Q: What is the target, and where is the site?

A: It is a DUF985 domain-containing protein from Pezizales fungi, and the sequence may cover just one domain. The site combines a helical stretch near the C-terminus with neighbouring strands and loops. All structures here are computed, and each mutation's effect is inferred from those models rather than measured.

Q: The target sequence is MSPPPPAPSPAPADPHGVSSLIASLSLAPHPEGGYFRRLHQHASLKLPSIPSPSASSPPTNVPASSSIHYLLTPSSPIGHFHSNQHLTYHFLHRGGGRYVLIHPDTGKVETFLVGHGEGRRLMWVVEGGVWKASCLEGEELLLISEVVVPSWTPEQHRFLDEEGLRGIVKDKVVRESLQGYLKKE

The starting binder, a nanobody, is QVQLVESGGGLVQAGDSLRLSCAASGLTFRAFSMGWFRQAPGREREFVASIFWSILTFYGTDSVKGRFAISRDNAKNTMYLQMNSLKPEDTAVYYCAAVVQGPDGLLGSYWGQGTQVTVSS

Structure prediction before any mutation:
Amino acid sequence: MSPPPPAPSPAPADPHGVSSLIASLSLAPHPEGGYFRRLHQHASLKLPSIPSPSASSPPTNVPASSSIHYLLTPSSPIGHFHSNQHLTYHFLHRGGGRYVLIHPDTGKVETFLVGHGEGRRLMWVVEGGVWKASCLEGEELLLISEVVVPSWTPEQHRFLDEEGLRGIVKDKVVRESLQGYLKKE
Amino acid sequence: QVQLVESGGGLVQAGDSLRLSCAASGLTFRAFSMGWFRQAPGREREFVASIFWSILTFYGTDSVKGRFAISRDNAKNTMYLQMNSLKPEDTAVYYCAAVVQGPDGLLGSYWGQGTQVTVSS
Repeated sequence: MSPPPPAPSPAPADPHGVSSLIASLSLAPHPEGGYFRRLHQHASLKLPSIPSPSASSPPTNVPASSSIHYLLTPSSPIGHFHSNQHLTYHFLHRGGGRYVLIHPDTGKVETFLVGHGEGRRLMWVVEGGVWKASCLEGEELLLISEVVVPSWTPEQHRFLDEEGLRGIVKDKVVRESLQGYLKKE
Repeated sequence: QVQLVESGGGLVQAGDSLRLSCAASGLTFRAFSMGWFRQAPGREREFVASIFWSILTFYGTDSVKGRFAISRDNAKNTMYLQMNSLKPEDTAVYYCAAVVQGPDGLLGSYWGQGTQVTVSS
């Protein structure tokens, strides 16, 4: 004699169609924050990957590019600091937000708005090795596509931790303002 | 050119509340974030809380989280720190700070002069 199944939960509030968008695009939670789905990989053309700094072996060949959709939502509004060794193109589809870049070679911190409207970018590029974070700002979602050239691989991706942030960004006020963008544990 | 002026400090007893204010002037560009730091005697300045133009908030320690609440009024360029259930260990000079994007897109910082908060047992 089992208890009856629980009643279905009421649909969550969705003032901007976020739940419908996640479902229609088949998005899943991303370890960086937000949601994503792998779209395409240009596997008929191969390029050499950027080698690991600690490796002496030749570069491996990987597909020429790969692409995803990426979405920030009110319940997951932050794409946490990470870097890829491969270059990433970003293309806006809906909404808006803010990107924050840390340039490890200079310690400089750059920020810009993305979205529609004056002073905002519709397309932006992040070079390999640059630390990148993003967040919602002034909008209820941020939907983009990313293209990584050469193709993304797990070995090319890493998260910024607190020690790394402290070692790169010397201005204490700027550094502390970025703590919330770090992926925690 | 950028000026940050703190107010609302003072002497209170443990368990009391205080509300700090930070009025910002001379901002040519929108502040990326504003925040509070504090410095107790003989200690290094520590991060307390920050708030972004987007109203996202961050807190430095779990002991501050839940007792302190940061907010901002963007129309007045004023930031607030509501401090509840104050403890003697909250005794410090509280500094307002702002992170501002320059015309080159790069972030820089500004400090206020501080306001004393003293919590007696």

Numbering runs sequentially along each chain, with no antibody scheme. What happens when the binder's Gln101, in CDR3, goes to Ile?

A: The modelled interface improves, and this design becomes the current lead. Gln101 lies against the target's Thr111 and hydrogen bonds to its backbone. Ile keeps the packing without the bond. Threonine offers a methyl group as well as a hydroxyl, so a branched, nonpolar neighbour may suit it better.

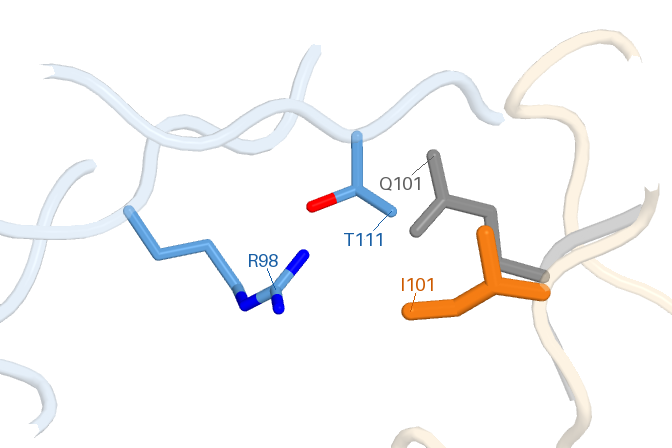
Gln101 to Ile near the target's Arg98 and Thr111, with the old side chain gray, the new one orange and target residues blue. The close-ups each come from a single predicted structure, whose polar contacts are dashed; the description keeps to bonds found in a majority of the models.

Q: What about Ser109 to His, also in CDR3?

A: Predicted affinity falls sharply, so Ser stays. Ser109 hydrogen bonds to the target's Asp171 and sits against Val173. His keeps both contacts and also presses on Asp171, but the binder shifts its pose. The ring probably needs more room than the original arrangement allows.

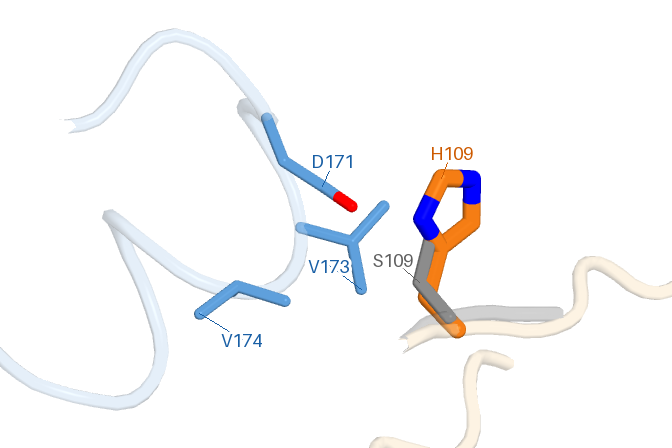
Ser109 to His, with the target's Asp171, Val173 and Val174.

Q: And Leu107 to Arg, in the same loop?

A: The modelled interface deteriorates badly, and the lead keeps Leu. Leu107 pairs its backbone with the target's Val109 and packs against Val109, Thr111 and Val174. Arg finds no lasting contact. The binder's Leu106 takes over at Val109 and Val174, leaving Lys108 and Glu110, while the binder's Gly105 loses its backbone bond to Thr111. The loop appears to slip out of register rather than put a charge on this nonpolar patch.

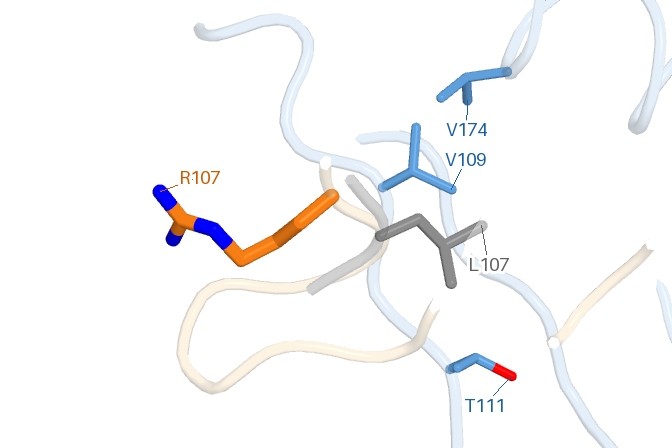
Leu107 to Arg, with the target's Val109, Thr111 and Val174.

Q: How does Phe58 to Trp fare in CDR2?

A: Predicted affinity is essentially unchanged, and the mutation is not carried forward. Phe58 rests on the target's Gly180, whereas Trp rests on the adjacent Gln179. The larger ring seems to trade one surface contact for another of similar value.

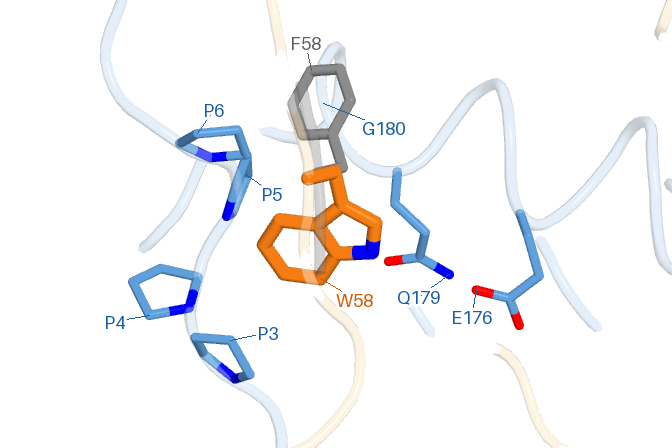
Phe58 to Trp, with the target's Glu176, Gln179, Gly180 and Pro3 through Pro6.

Q: What does Ser54 to Trp do, elsewhere in CDR2?

A: The modelled interface holds level, so the lead stays as it is. Ser54 touches the target's Glu137. Trp keeps that contact and reaches Cys135, and the binder's Phe32 picks up the target's Tyr181. There is evidently room for a ring, but the contacts do not explain why the extra packing brings no gain.

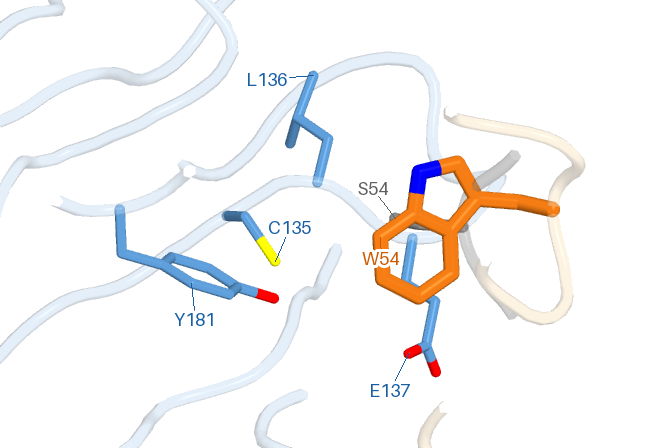
Ser54 to Trp, with the target's Cys135, Leu136, Glu137 and Tyr181.

Q: And Val99 to Ala, in CDR3?

A: This is expected to reduce affinity, and Val is retained. Val99 nestles against Val173 and Val174 on the target's helix, which Ala only grazes. The binder's Leu107 also loses its packing on the target's Thr111. Removing two methyl groups probably loosens a hydrophobic cluster that supports the loop.

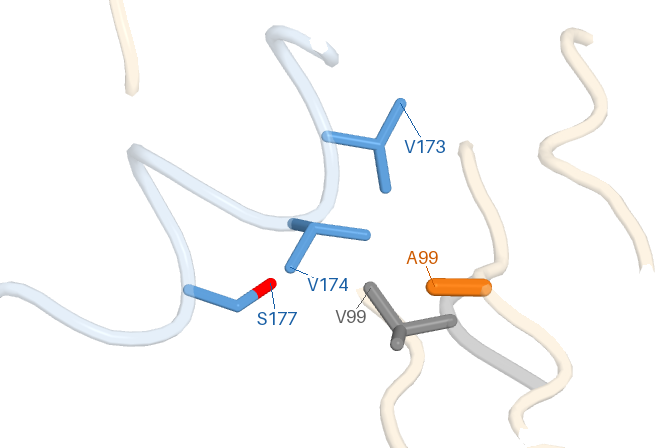
Val99 to Ala, with the target's Val173, Val174 and Ser177.

Q: What if Phe32 to Ile in CDR1 comes together with Phe52 to Leu and Leu56 to Ile in CDR2?

A: Predicted affinity drops steeply, and none is kept. Phe32 lies against the target's Arg98, Val100 and Leu178, while Ile merely brushes Arg98 and Thr111. Phe52 covers the target's Ser177 and Tyr181, but Leu holds only Tyr181. At binder position 56, either residue packs against the target's Ile78. Losing the broad aromatic faces is a plausible cause, though the mutations cannot be judged separately.

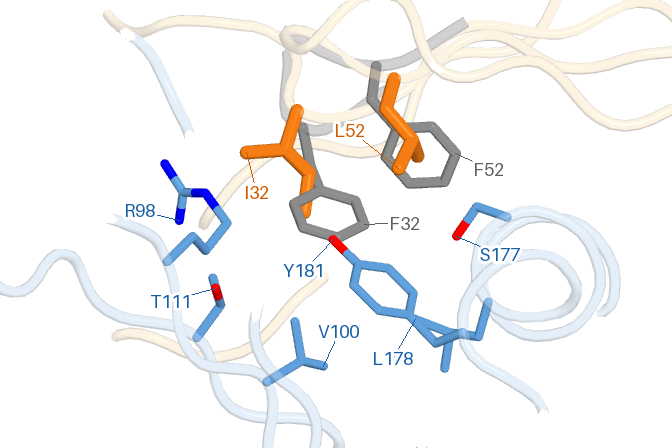
Phe32 to Ile and Phe52 to Leu, with the target's Arg98, Val100, Thr111, Ser177, Leu178 and Tyr181.

Q: What comes of Phe58 to Arg?

A: Predicted affinity rises, and Arg58 joins Ile101 in the current lead. Where Phe rests on the target's Gly180, Arg lies along Gln179 and forms a salt bridge with Glu176. The binder's Phe32 takes up the target's Tyr181 as Phe52 releases it, and the binder's Val99 gains the target's Ser177. The charge pairing, which neither Phe nor Trp can offer, is the likely benefit.

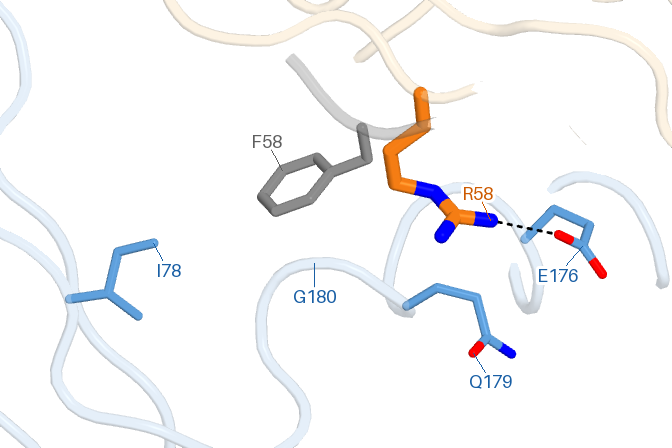
Phe58 to Arg, with the target's Ile78, Glu176, Gln179 and Gly180.

Q: How about Phe32 to Met and Ser33 to Thr in CDR1, along with Leu107 to Ile?

A: The modelled interface deteriorates severely, leaving the lead unchanged. Phe32 here spans the target's Arg98, Val100, Ser177, Leu178 and Tyr181, whereas Met only skims Ser177. Thr33 packs against that serine, which Ser33 hardly reaches. Ile107 preserves Leu's backbone bond and its packing on the target's Val109, Thr111 and Val174. The visible loss centres on binder position 32, suggesting that a flexible chain replaces the ring poorly, but the other mutations may contribute.

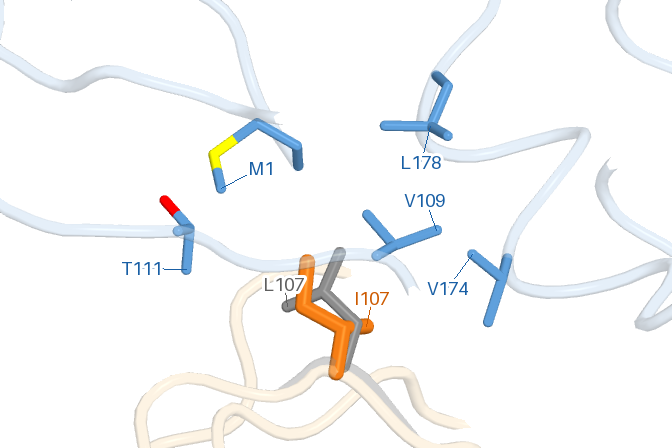
Leu107 to Ile, with the target's Met1, Val109, Thr111, Val174 and Leu178.

Q: What is the effect of Val99 to Trp?

A: A large fall in predicted affinity, so Val remains. Val99 fits against the target's Val173, Val174 and Ser177. With Trp, the binder cannot be placed reliably, so there are no new contacts to interpret. Taken with the Ala result, this suggests a snug space that Ala underfills and Trp overfills.

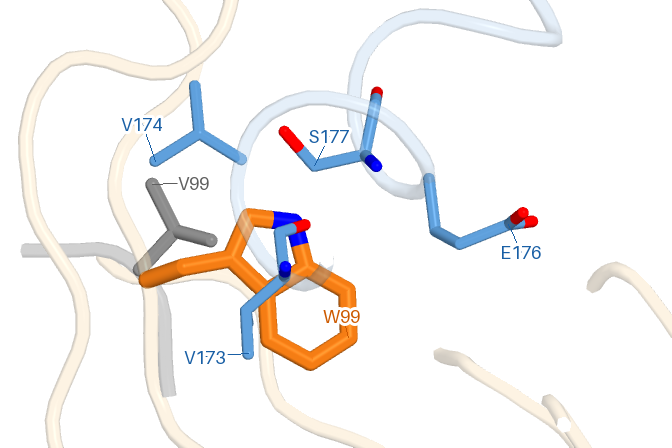
Val99 to Trp, with the variant overlaid on the earlier design's pose beside the target's Val173, Val174, Glu176 and Ser177.

Q: And Leu107 to Ala?

A: It is expected to reduce affinity greatly and is dropped. Ala keeps the backbone bond and packing with the target's Val109 but, unlike Leu, reaches neither Thr111 nor Val174. The binder's Val99 also loses the target's Ser177. Backbone pairing alone seems insufficient. Together with the Arg result, this points to a need for nonpolar bulk bridging the target's strand and helix.

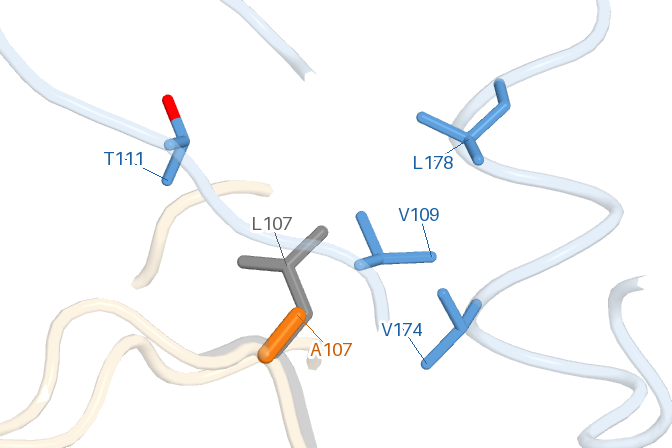
Leu107 to Ala, with the target's Val109, Thr111, Val174 and Leu178.

Q: What happens with Arg58 to Asp?

A: The modelled interface deteriorates, and the lead keeps Arg. The salt bridge to the target's Glu176 disappears, and packing on Gln179 dwindles to a faint touch. Asp is short and carries the same charge as Glu176, so lost reach and repulsion may both matter.

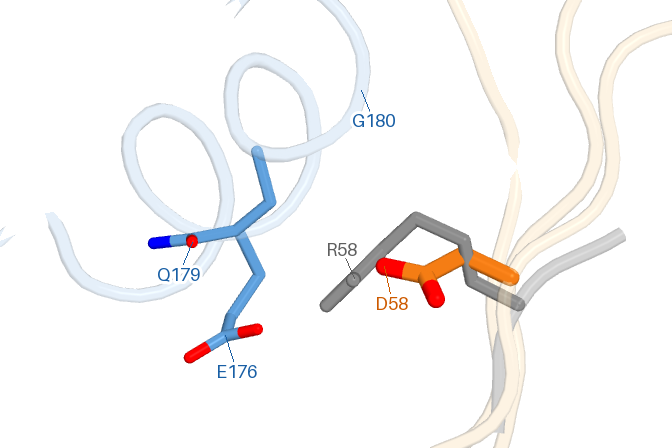
Arg58 to Asp, with the target's Glu176, Gln179 and Gly180.

Q: What about Trp53 to Arg, Leu56 to Arg and Arg58 to Leu, all in CDR2?

A: Together they are expected to enhance affinity, and this design becomes the current lead. In the preceding lead, neither Trp53 nor Leu56 holds a stable contact. Arg53 forms a salt bridge with the target's Glu137, hydrogen bonds to the Leu136 backbone and packs against Cys135 and Tyr181, despite the like charge of the target's Arg98 nearby. Arg56 hydrogen bonds to the backbone of the target's Gly180.

Leu58 gives up the salt bridge and only grazes the target's Glu176, Gln179 and Gly180, while the binder's Phe52 gains the target's Ile78, Gly180 and Tyr181. The new contacts plausibly outweigh the lost bridge, though no single mutation can take the credit.

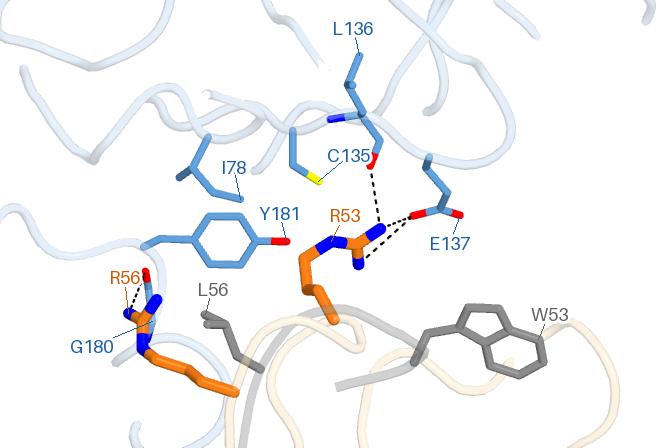
Trp53 to Arg and Leu56 to Arg, with the old binder overlaid on the new pose beside the target's Ile78, Cys135, Leu136, Glu137, Gly180 and Tyr181.

Q: How does Ser109 to Phe turn out?

A: Predicted affinity plunges, and Ser stays. Ser109 hydrogen bonds to the target's Asp171 and touches Val173, whereas the Phe design has no dependable pose. Phe cannot make that bond, but His makes it and still fares badly, so bulk is the likelier shared problem.

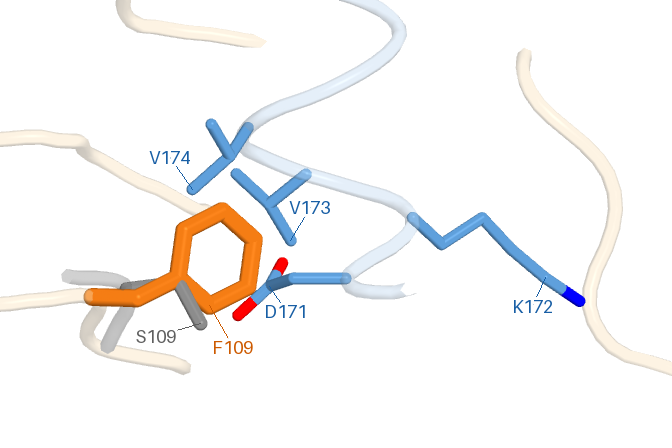
Ser109 to Phe, with the variant overlaid on the earlier design's pose beside the target's Asp171, Lys172, Val173 and Val174.

Q: And Phe52 to Leu, Arg53 to Asp and Val99 to Leu together?

A: The modelled interface deteriorates heavily, and none is adopted. Leu52 loses the ring's packing on the target's Ile78, Gly180 and Tyr181 and just brushes Ser177. Asp53 keeps none of Arg's contacts, perhaps repelled by the target's Glu137. Leu99 retains the target's Val173 and Val174 and adds Ser177. The binder's Phe32 and Ile55 also lose the target's Ser177 and Ile78, respectively. The damage appears concentrated in CDR2, but the individual effects remain unresolved.

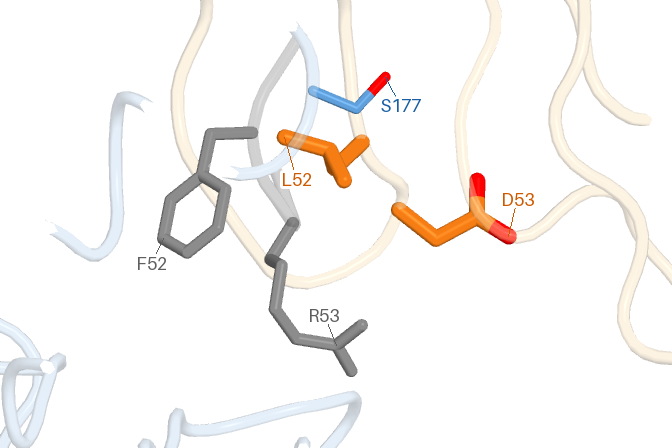
Arg53 to Asp and Phe52 to Leu, with the old binder overlaid on the new pose beside the target's Ser177.

Q: Which design is best overall?

A: The one carrying Trp53 to Arg, Leu56 to Arg, Phe58 to Leu and Gln101 to Ile. Its predicted affinity is far above that of the starting binder, and its interface is modelled with confidence.

Its sequence is QVQLVESGGGLVQAGDSLRLSCAASGLTFRAFSMGWFRQAPGREREFVASIFRSIRTLYGTDSVKGRFAISRDNAKNTMYLQMNSLKPEDTAVYYCAAVVIGPDGLLGSYWGQGTQVTVSS

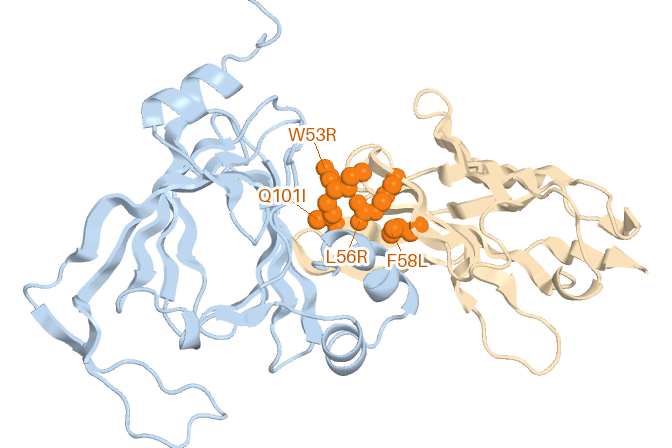
The whole final complex, with the target pale blue, the binder pale orange and side chains that differ from the start as orange spheres.

Q: What does this target want from a binder?

A: The predictions favor a closely fitted hydrophobic centre. The binder's Val99 and Leu107 cover the target's Val173 and Val174 between them, Ile101 rests on Thr111, and the backbones of Gly105 and Leu107 pair with the target's strand. Binder position 109 suits a small hydrogen-bonding residue facing the target's Asp171. The binder's framework residues Phe37, Arg45, Phe47 and Trp111 also meet the helix, though their importance is untested.

Evidence from combined mutations favors aromatic rings at binder positions 32 and 52, and arginines at 53 and 56 facing the target's Glu137 and Gly180 backbone. Binder position 58 is more flexible: Arg helps on its own, yet Leu serves alongside those arginines.

On the binder, the predictions argue against rings at 109, Ala or Trp at 99, Ala or Arg at 107, and Asp at 58 and probably 53, where it would face the target's glutamates.